Interviewer: The target is a DUF167 domain-containing protein from Leptospira.

Target sequence: MKISIKVKANQKVQGLTFTSETECIAKLKSLPIKGKANQELVGLLAEHFGVTKKDIQIISGQLSNLKTVEILNLD

Starting antibody Fv, numbered sequentially along each chain: VH: QVQLVQSGAEVKKPGASVKVSCKASGYTFTSRYIHWVRQAPGQGLEWMGWIDTNDGSTNYAQKVQGRVTMTADTSTSTAYMDLRSLRSDDTAVYYCARGFRRRSINVWGQGTTVTVSS VL: DIVMTQTPLSLSVTPGQPASISCKSSQSLLYSTGGIFLYWYLQKPGQPPQLLIYEVSIRDSGVPDRFSGSGSGTDFTLKISRVEAEDVGIYYCMQASQKPSTFGQGTKVEIK

This is the structural model for those sequences.
Amino acid sequence: MKISIKVKANQKVQGLTFTSETECIAKLKSLPIKGKANQELVGLLAEHFGVTKKDIQIISGQLSNLKTVEILNLD
Amino acid sequence: QVQLVQSGAEVKKPGASVKVSCKASGYTFTSRYIHWVRQAPGQGLEWMGWIDTNDGSTNYAQKVQGRVTMTADTSTSTAYMDLRSLRSDDTAVYYCARGFRRRSINVWGQGTTVTVSS
Amino acid sequence: DIVMTQTPLSLSVTPGQPASISCKSSQSLLYSTGGIFLYWYLQKPGQPPQLLIYEVSIRDSGVPDRFSGSGSGTDFTLKISRVEAEDVGIYYCMQASQKPSTFGQGTKVEIK
């Protein structure tokens, strides 16, 4: 399953808001430096989808606030 | 079928430790978190924490932080919860449960009764 | 921690009659991201809990349509339109909107 995510870094409150089944706004507390925001995003998505972090893959937008993420093993 | 089978009942004295096992079958063990939830006699359910079974990272409830260690053995598909410095108010049935979509917990072990008495 | 308060704590129902269980949170669950993470579990006698309803109103696979959930903000309700003997047990609401996840005290449902 692939999801389009708009990341808002450096927020006071962490959370995910799904605007459709495949579109999400992610509010992250981390600053967008040294992959910290990506690590927080991966952890937040793993908790949400009930998979371990290995099954959350950022497939595009590693350095962008607009990302495509693939979620594996959603059985 | 997805199944979680827990170790048997334990009786402990205050100050001792207990380690409960949870053997998983019927799914890819490393693709799902394991949660631990306990239920004191006559009380509701209390979430204790979860473990990412692939990398061993954990998140513990503040009430048990510092006394609990959750681990996973991928070679045996078994999760463990070790609770130390037991007190009488740790007397409960301890459940392991599989994490699932939308932060839910969907498959539960049969429970392990831990009794802490002097 | 968000306190979840269930009412009633015990409910005795004539078979075939409706039942209604209230769950109130100490803080609004509307501030959670990705939806309202409010769940209902049934713990049948001698069994571990089983999931009935996730995200306020969505029935888990295999759950009969006589079970329905509703609510928003701080006030949530589980309804059983016609109670059957197999519905006996303790019902728990749970929130996962804020850490730690917390459960209500439970509502015991019995048949008269």

Designer: All structures and effects on binding here are computed predictions, plausible estimates rather than measurements.

Interviewer: The first variant changes heavy asparagine 54 to tyrosine in CDR-H2. The asparagine rests against target Lys54. What happens?

Designer: Predicted binding is improved, and this becomes the working design. The tyrosine lies along target Thr52, Lys53 and Lys54. Its broad ring probably covers enough of this loop to outweigh losses elsewhere, including the salt bridge from heavy Asp52 to target Lys53.

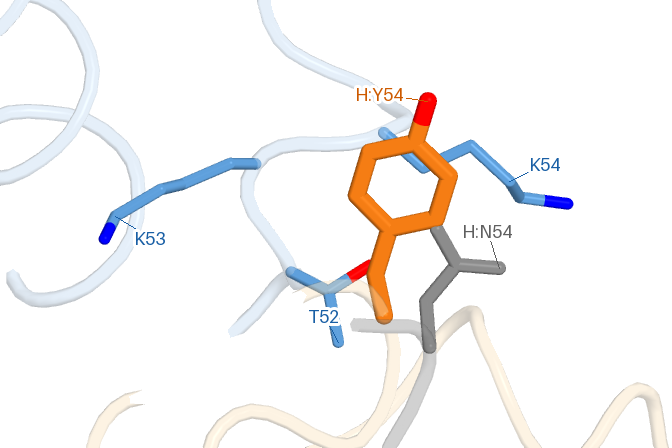
Heavy asparagine 54 to tyrosine, with the old side chain in gray, the new one in orange, and target Thr52, Lys53 and Lys54 in blue. Each close-up shows one of several predicted models, with close polar atoms joined by dashes; a bond that most other predictions lack is treated as absent in the text.

Interviewer: What about heavy serine 31 to tyrosine in CDR-H1? The serine hydrogen-bonds to target Lys54, and its backbone pairs with that of target Thr52.

Designer: That is expected to hurt, so serine stays. The backbone pairing survives and the ring meets target Lys54 and Asn73, but the hydrogen bond to the lysine disappears. A small polar side chain seems to fit better here.

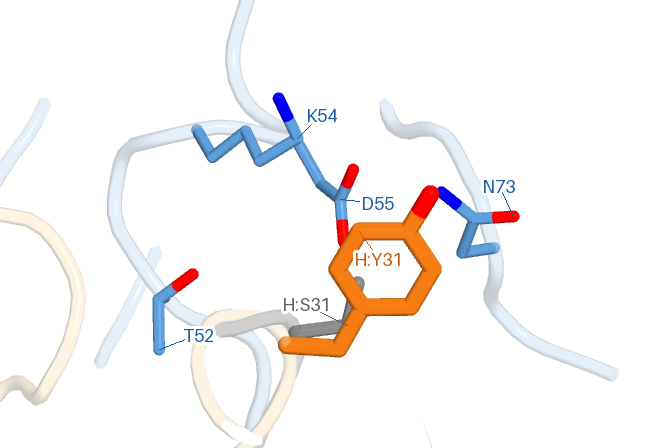
Heavy serine 31 to tyrosine, with target Thr52, Lys54, Asp55 and Asn73.

Interviewer: In CDR-H3, heavy Phe100 sits against target Asp75. How does phenylalanine 100 to isoleucine fare?

Designer: Predicted binding is weaker, and phenylalanine is kept. Isoleucine only grazes target Phe49, Gly50 and Asp75. Heavy Arg32 gains a salt bridge to that aspartate, but this apparently cannot replace the packing of the larger, flat ring.

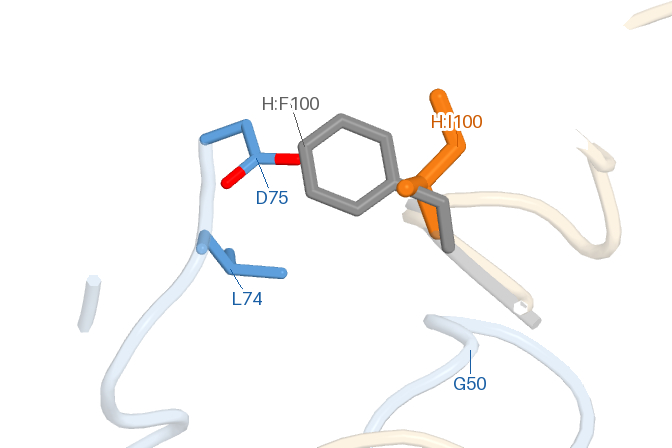
Heavy phenylalanine 100 to isoleucine, with target Gly50, Leu74 and Asp75.

Interviewer: And heavy threonine 30 to phenylalanine? This CDR-H1 residue hydrogen-bonds through its backbone to target Thr52.

Designer: Predicted binding is greatly reduced, so threonine remains. The backbone bond persists, and the ring even adds contact with target Lys54. A bulky hydrophobic group may be awkward beside this polar loop, but the contacts do not explain so large a drop.

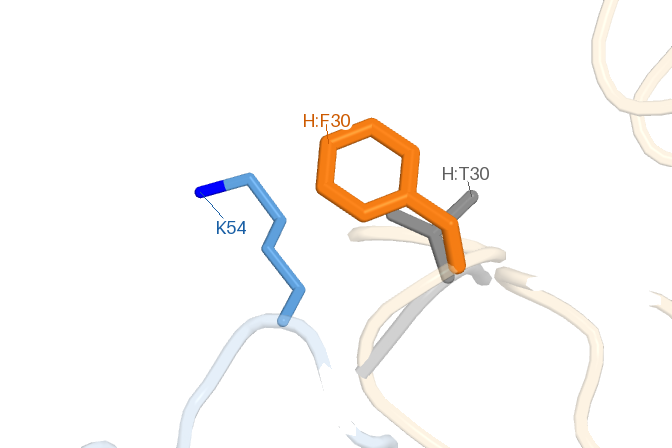
Heavy threonine 30 to phenylalanine, beside target Lys54.

Interviewer: The next variant combines heavy serine 57 to aspartate, heavy isoleucine 105 to arginine and light threonine 33 to lysine. The serine, in CDR-H2, hydrogen-bonds to target Lys53. The isoleucine, in CDR-H3, has no consistent target contact, and the threonine, in CDR-L1, leans on target Phe18. What is the result?

Designer: Together they are expected to help, and all three enter the working design. Heavy Asp57 forms a salt bridge with target Lys53, and heavy Asp52 regains its own. Heavy Arg105 just brushes target Asp75, while light Lys33 finds no stable partner. Heavy Tyr33 also gains packing against target Ala46 and Val51. More negative charge around target Lys53 is a plausible reason, though no single mutation can take the credit.

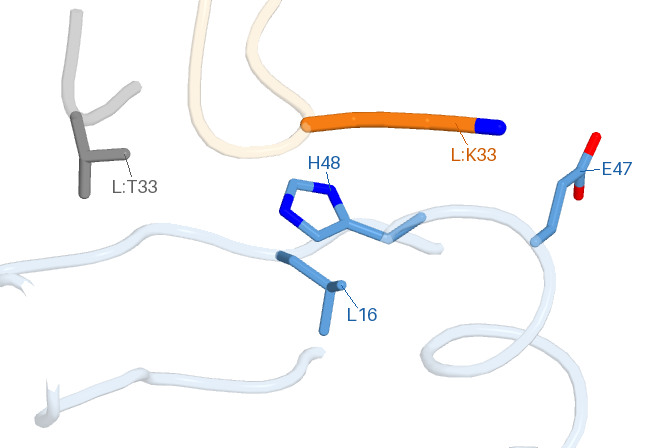
Light threonine 33 to lysine, with the old binder laid onto the new pose and target Leu16, Glu47 and His48 shown.

Interviewer: What does heavy arginine 103 to tyrosine do? In CDR-H3, the arginine lies against target Leu74.

Designer: It makes predicted binding stronger and is carried forward. The tyrosine contacts target Phe49 as well as Leu74, and its backbone pairs with that of target Asp75. Nearby, heavy Arg98 gains a salt bridge to that aspartate and heavy Arg101 bonds to the backbone of target His48, although heavy Asp52 loses its salt bridge again. An aromatic ring likely suits this hydrophobic patch and may help settle the loop.

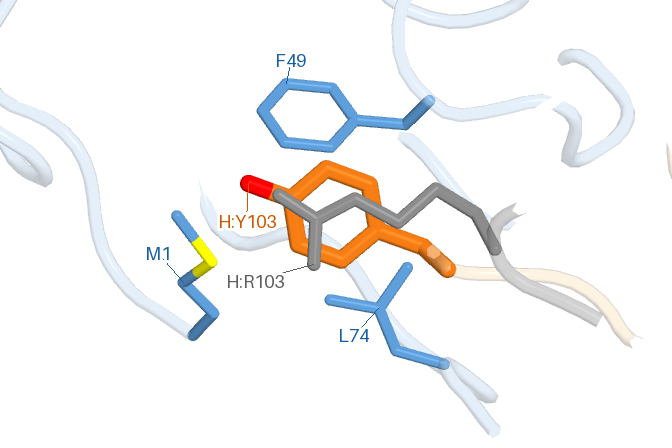
Heavy arginine 103 to tyrosine, with target Met1, Phe49 and Leu74.

Interviewer: Heavy Tyr33, in CDR-H1, covers target Ala46, Val51 and Thr52. What comes of tyrosine 33 to threonine?

Designer: Predicted binding is reduced, and the working design keeps tyrosine. Threonine makes only glancing contact with target Gly50, Val51 and Thr52. It is probably too short to fill the space where the target's helix meets the following loop.

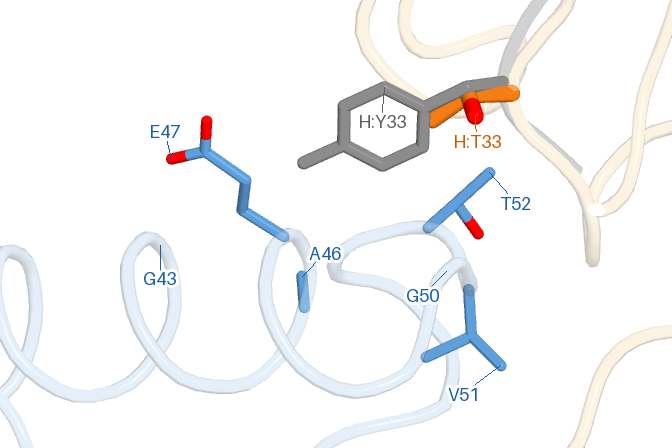
Heavy tyrosine 33 to threonine, with target residues including Ala46, Gly50, Val51 and Thr52.

Interviewer: How about heavy aspartate 55 to tyrosine? The aspartate, in CDR-H2, has a salt bridge with target Lys53.

Designer: This mutation is expected to hurt and is left out. The ring rests on target Lys53 and Lys54, but the salt bridge is gone, and neighboring heavy Tyr54 loses its packing against target Thr52 and Lys53. The lost charge likely matters, and the adjacent rings may also compete for room.

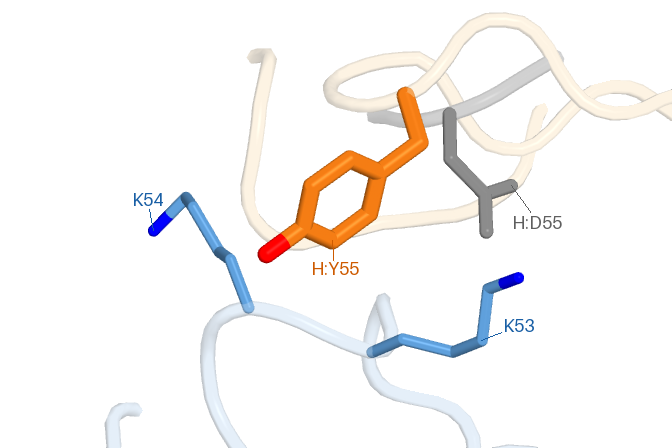
Heavy aspartate 55 to tyrosine, with target Lys53 and Lys54.

Interviewer: And heavy aspartate 55 to asparagine, starting from the same salt bridge to target Lys53?

Designer: Here too predicted binding is weaker, so aspartate stays. Asparagine holds no lasting contact with the target. Since it is nearly the same size and shape as aspartate but neutral, the comparison points to charge as the useful property.

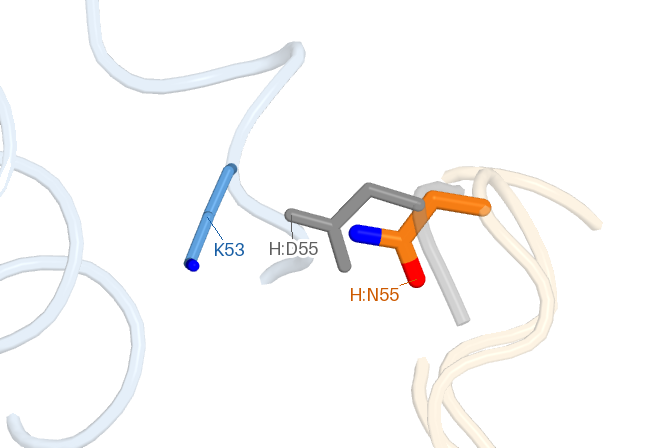
Heavy aspartate 55 to asparagine, with target Lys53.

Interviewer: In CDR-L1, light Gly34 shares a backbone hydrogen bond with target Leu16. What happens with glycine 34 to leucine?

Designer: Predicted binding is about unchanged, and glycine is retained. Leucine gives up the backbone bond and settles against target Phe18, Glu21 and His48, while heavy Arg102 gains a salt bridge to that glutamate. The gains and losses appear to cancel.

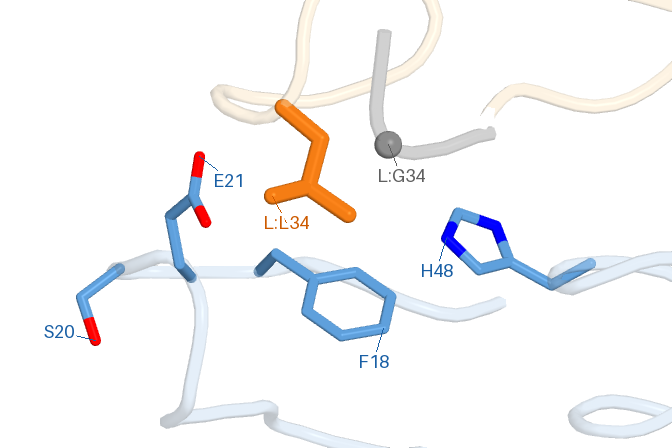
Light glycine 34 to leucine, with the old binder laid onto the new pose and target Phe18, Ser20, Glu21 and His48 shown.

Interviewer: Back at the CDR-H2 aspartate that pairs with target Lys53, what about heavy aspartate 55 to serine?

Designer: Predicted binding is reduced, leaving aspartate in place. Serine scarcely reaches target Lys53. Large, similar-sized and small neutral replacements all fall short, which suggests that their shared defect is the missing negative charge.

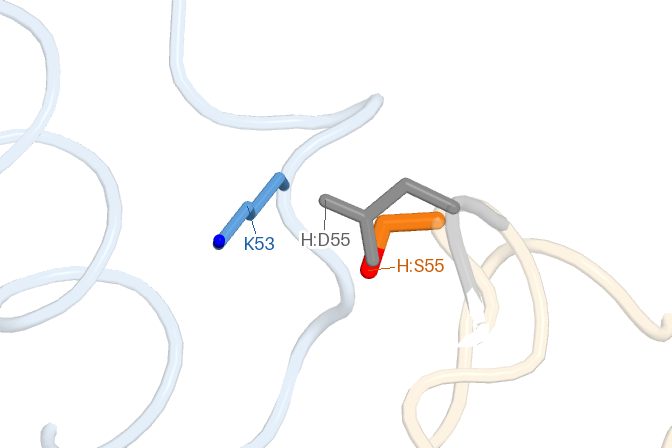
Heavy aspartate 55 to serine, with target Lys53.

Interviewer: Another variant has three heavy mutations: threonine 30 to tyrosine, arginine 101 to glutamine and arginine 105 to lysine. The threonine bonds through its backbone to target Thr52 and now touches target Lys54. In CDR-H3, heavy Arg101 hydrogen-bonds to the backbone of target Glu47 and His48 and lies across target His48, Phe49 and Gly50. The backbone of heavy Arg105 bonds to target Asp75. How does the set do?

Designer: It is expected to hurt, and none of it is kept. Heavy Tyr30 and Lys105 preserve the earlier contacts. Heavy Gln101 keeps the packing but loses the hydrogen bonds, and heavy Ser31 loses its bonds to target Lys54 and Asp55. Arginine may suit the exposed carbonyls at the helix end, and a ring at heavy position 30 may again be unwelcome, but these effects cannot be separated.

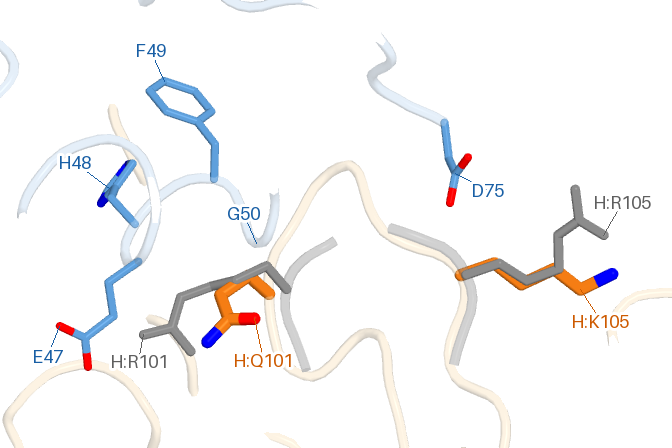
Heavy arginine 101 to glutamine and heavy arginine 105 to lysine, with target Glu47, His48, Phe49, Gly50 and Asp75.

Interviewer: Heavy Ser104, also in CDR-H3, lightly brushes target Gly50 and Asp75. What does serine 104 to lysine bring?

Designer: Weaker predicted binding, so serine stays. The lysine finds no steady partner on the target. Heavy Arg98 loses its salt bridge to target Asp75, heavy Tyr103 loses its backbone bond to the same residue, and heavy Arg101 loses its bond to target His48. A long, charged side chain probably disturbs the loop shape that those contacts need.

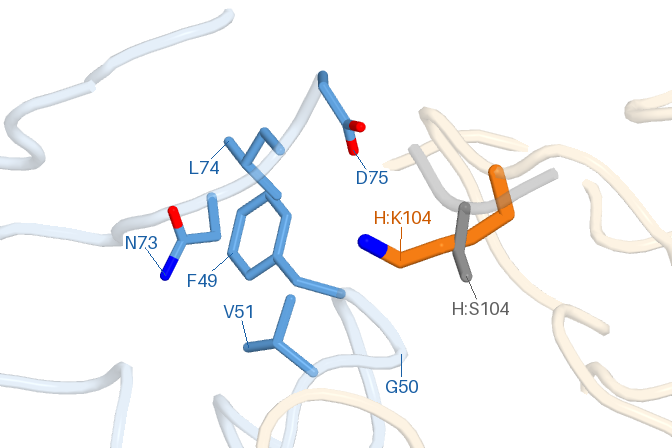
Heavy serine 104 to lysine, with target residues including Phe49, Gly50, Leu74 and Asp75.

Interviewer: And light serine 101 to tyrosine? This CDR-L3 serine has no consistent contact with the target.

Designer: Predicted binding is improved, and the mutation joins the working design. The tyrosine itself only skims target Glu47. Elsewhere, heavy Tyr103 reaches target Met1, light Ser32 meets target Thr17, and light Lys33 pairs backbones with target Phe18. The benefit may be indirect, with the ring helping to position the surrounding loops.

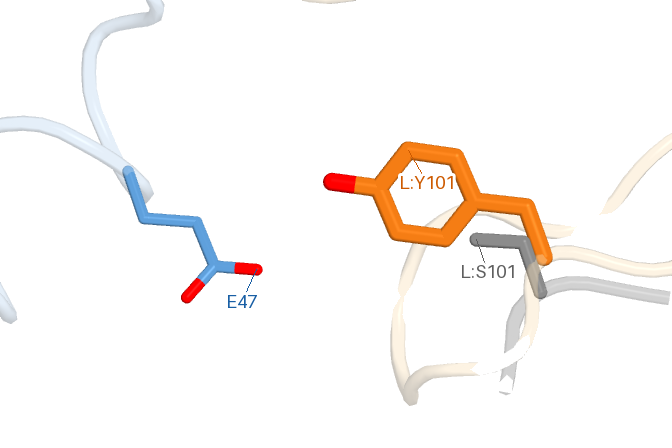
Light serine 101 to tyrosine, with target Glu47.

Interviewer: What about heavy tyrosine 103 to asparagine, with light serine 32 to asparagine and light glycine 34 to arginine? The tyrosine contacts target Met1, Phe49 and Leu74 and pairs backbones with target Asp75. In CDR-L1, the serine sits on target Thr17 and Phe18, bonding to the latter's backbone, while the glycine grazes target Phe18 and His48.

Designer: Predicted binding is essentially unchanged, so the working design stands. Heavy Asn103 retains target Leu74 and the backbone bond but loses the other packing. Light Asn32 makes only faint contact, and light Lys33 lets go of target Phe18. Light Arg34, however, lies against target Phe18 and Glu21. That may offset the losses, though the individual effects are unknown.

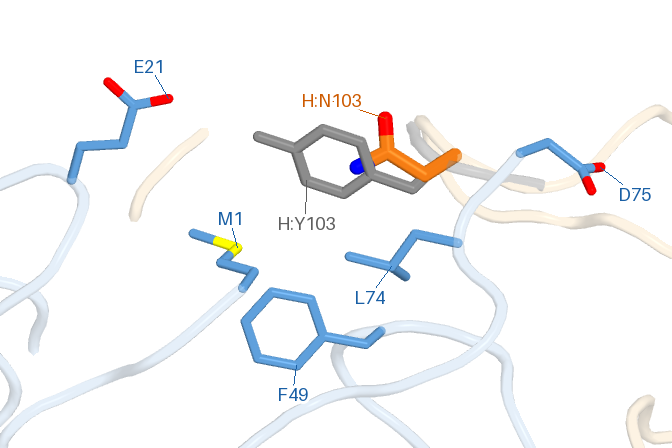
Heavy tyrosine 103 to asparagine, with target Met1, Glu21, Phe49, Leu74 and Asp75.

Interviewer: Heavy Tyr54 spans target Thr52, Lys53 and Lys54. How does tyrosine 54 to methionine compare?

Designer: It is expected to hurt, and tyrosine is kept. Methionine touches only target Lys54, as the original asparagine does. Both comparisons suggest that a broad, rigid ring covers this loop better than a short polar or flexible hydrophobic side chain.

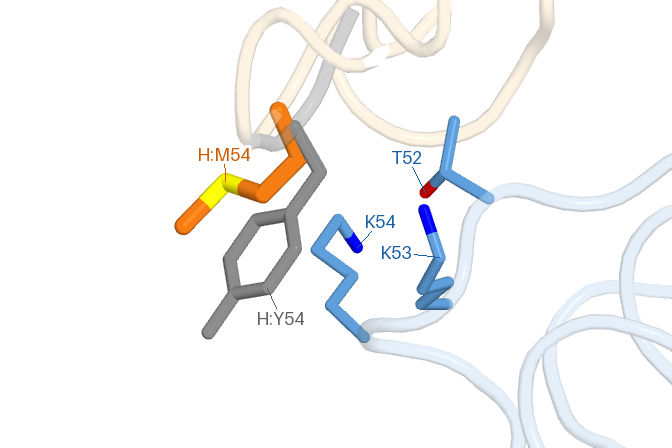
Heavy tyrosine 54 to methionine, with target Thr52, Lys53 and Lys54.

Interviewer: Which design ranks best overall?

Designer: The one with heavy Tyr54, Asp57, Tyr103 and Arg105, plus light Lys33 and Tyr101. Its predicted binding is much stronger than that of the starting design, and its interface is modelled with confidence.

Its sequence is: VH: QVQLVQSGAEVKKPGASVKVSCKASGYTFTSRYIHWVRQAPGQGLEWMGWIDTYDGDTNYAQKVQGRVTMTADTSTSTAYMDLRSLRSDDTAVYYCARGFRRYSRNVWGQGTTVTVSS VL: DIVMTQTPLSLSVTPGQPASISCKSSQSLLYSKGGIFLYWYLQKPGQPPQLLIYEVSIRDSGVPDRFSGSGSGTDFTLKISRVEAEDVGIYYCMQASQKPYTFGQGTKVEIK

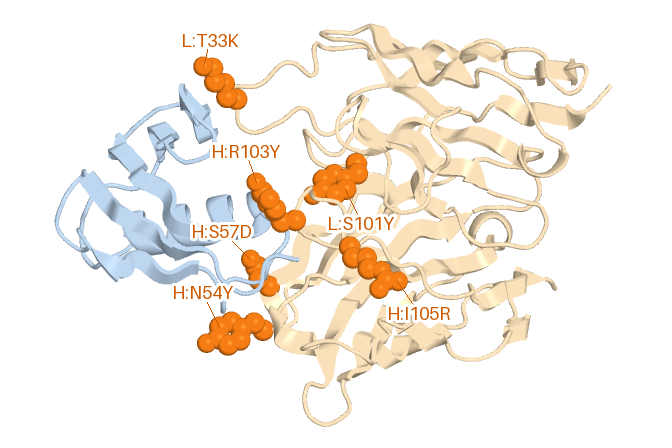
The whole final complex, with the target in pale blue, the binder in pale orange and the side chains that differ from the start as orange spheres.

Interviewer: So what does this target want from a binder?

Designer: Along the target loop from Thr52 to Asp55, the predictions favor negative charge beside aromatic packing. Heavy Asp52, Asp55 and Asp57 surround target Lys53, with the clearest evidence for heavy Asp55. Heavy Tyr33 and Tyr54 supply the rings, while the small heavy Thr30 and Ser31 supply hydrogen bonds.

At the target's C-terminus, they favor a ring at heavy position 100, with heavy Arg32 and Arg98 pairing with target Asp75. Tyrosine is preferred to arginine at heavy position 103, beside target Phe49 and Leu74, though asparagine is tolerated in one combination. Heavy Arg101 binds the backbone at the helix end, and heavy Trp50 and light Lys99 engage target Glu47. Tyrosine is also favored at light position 101, while CDR-L1 seems more permissive.

The predictions argue against bulky rings at heavy positions 30 and 31, a neutral residue at heavy position 55, lysine at heavy position 104, and giving up the rings at heavy positions 33, 54 and 100.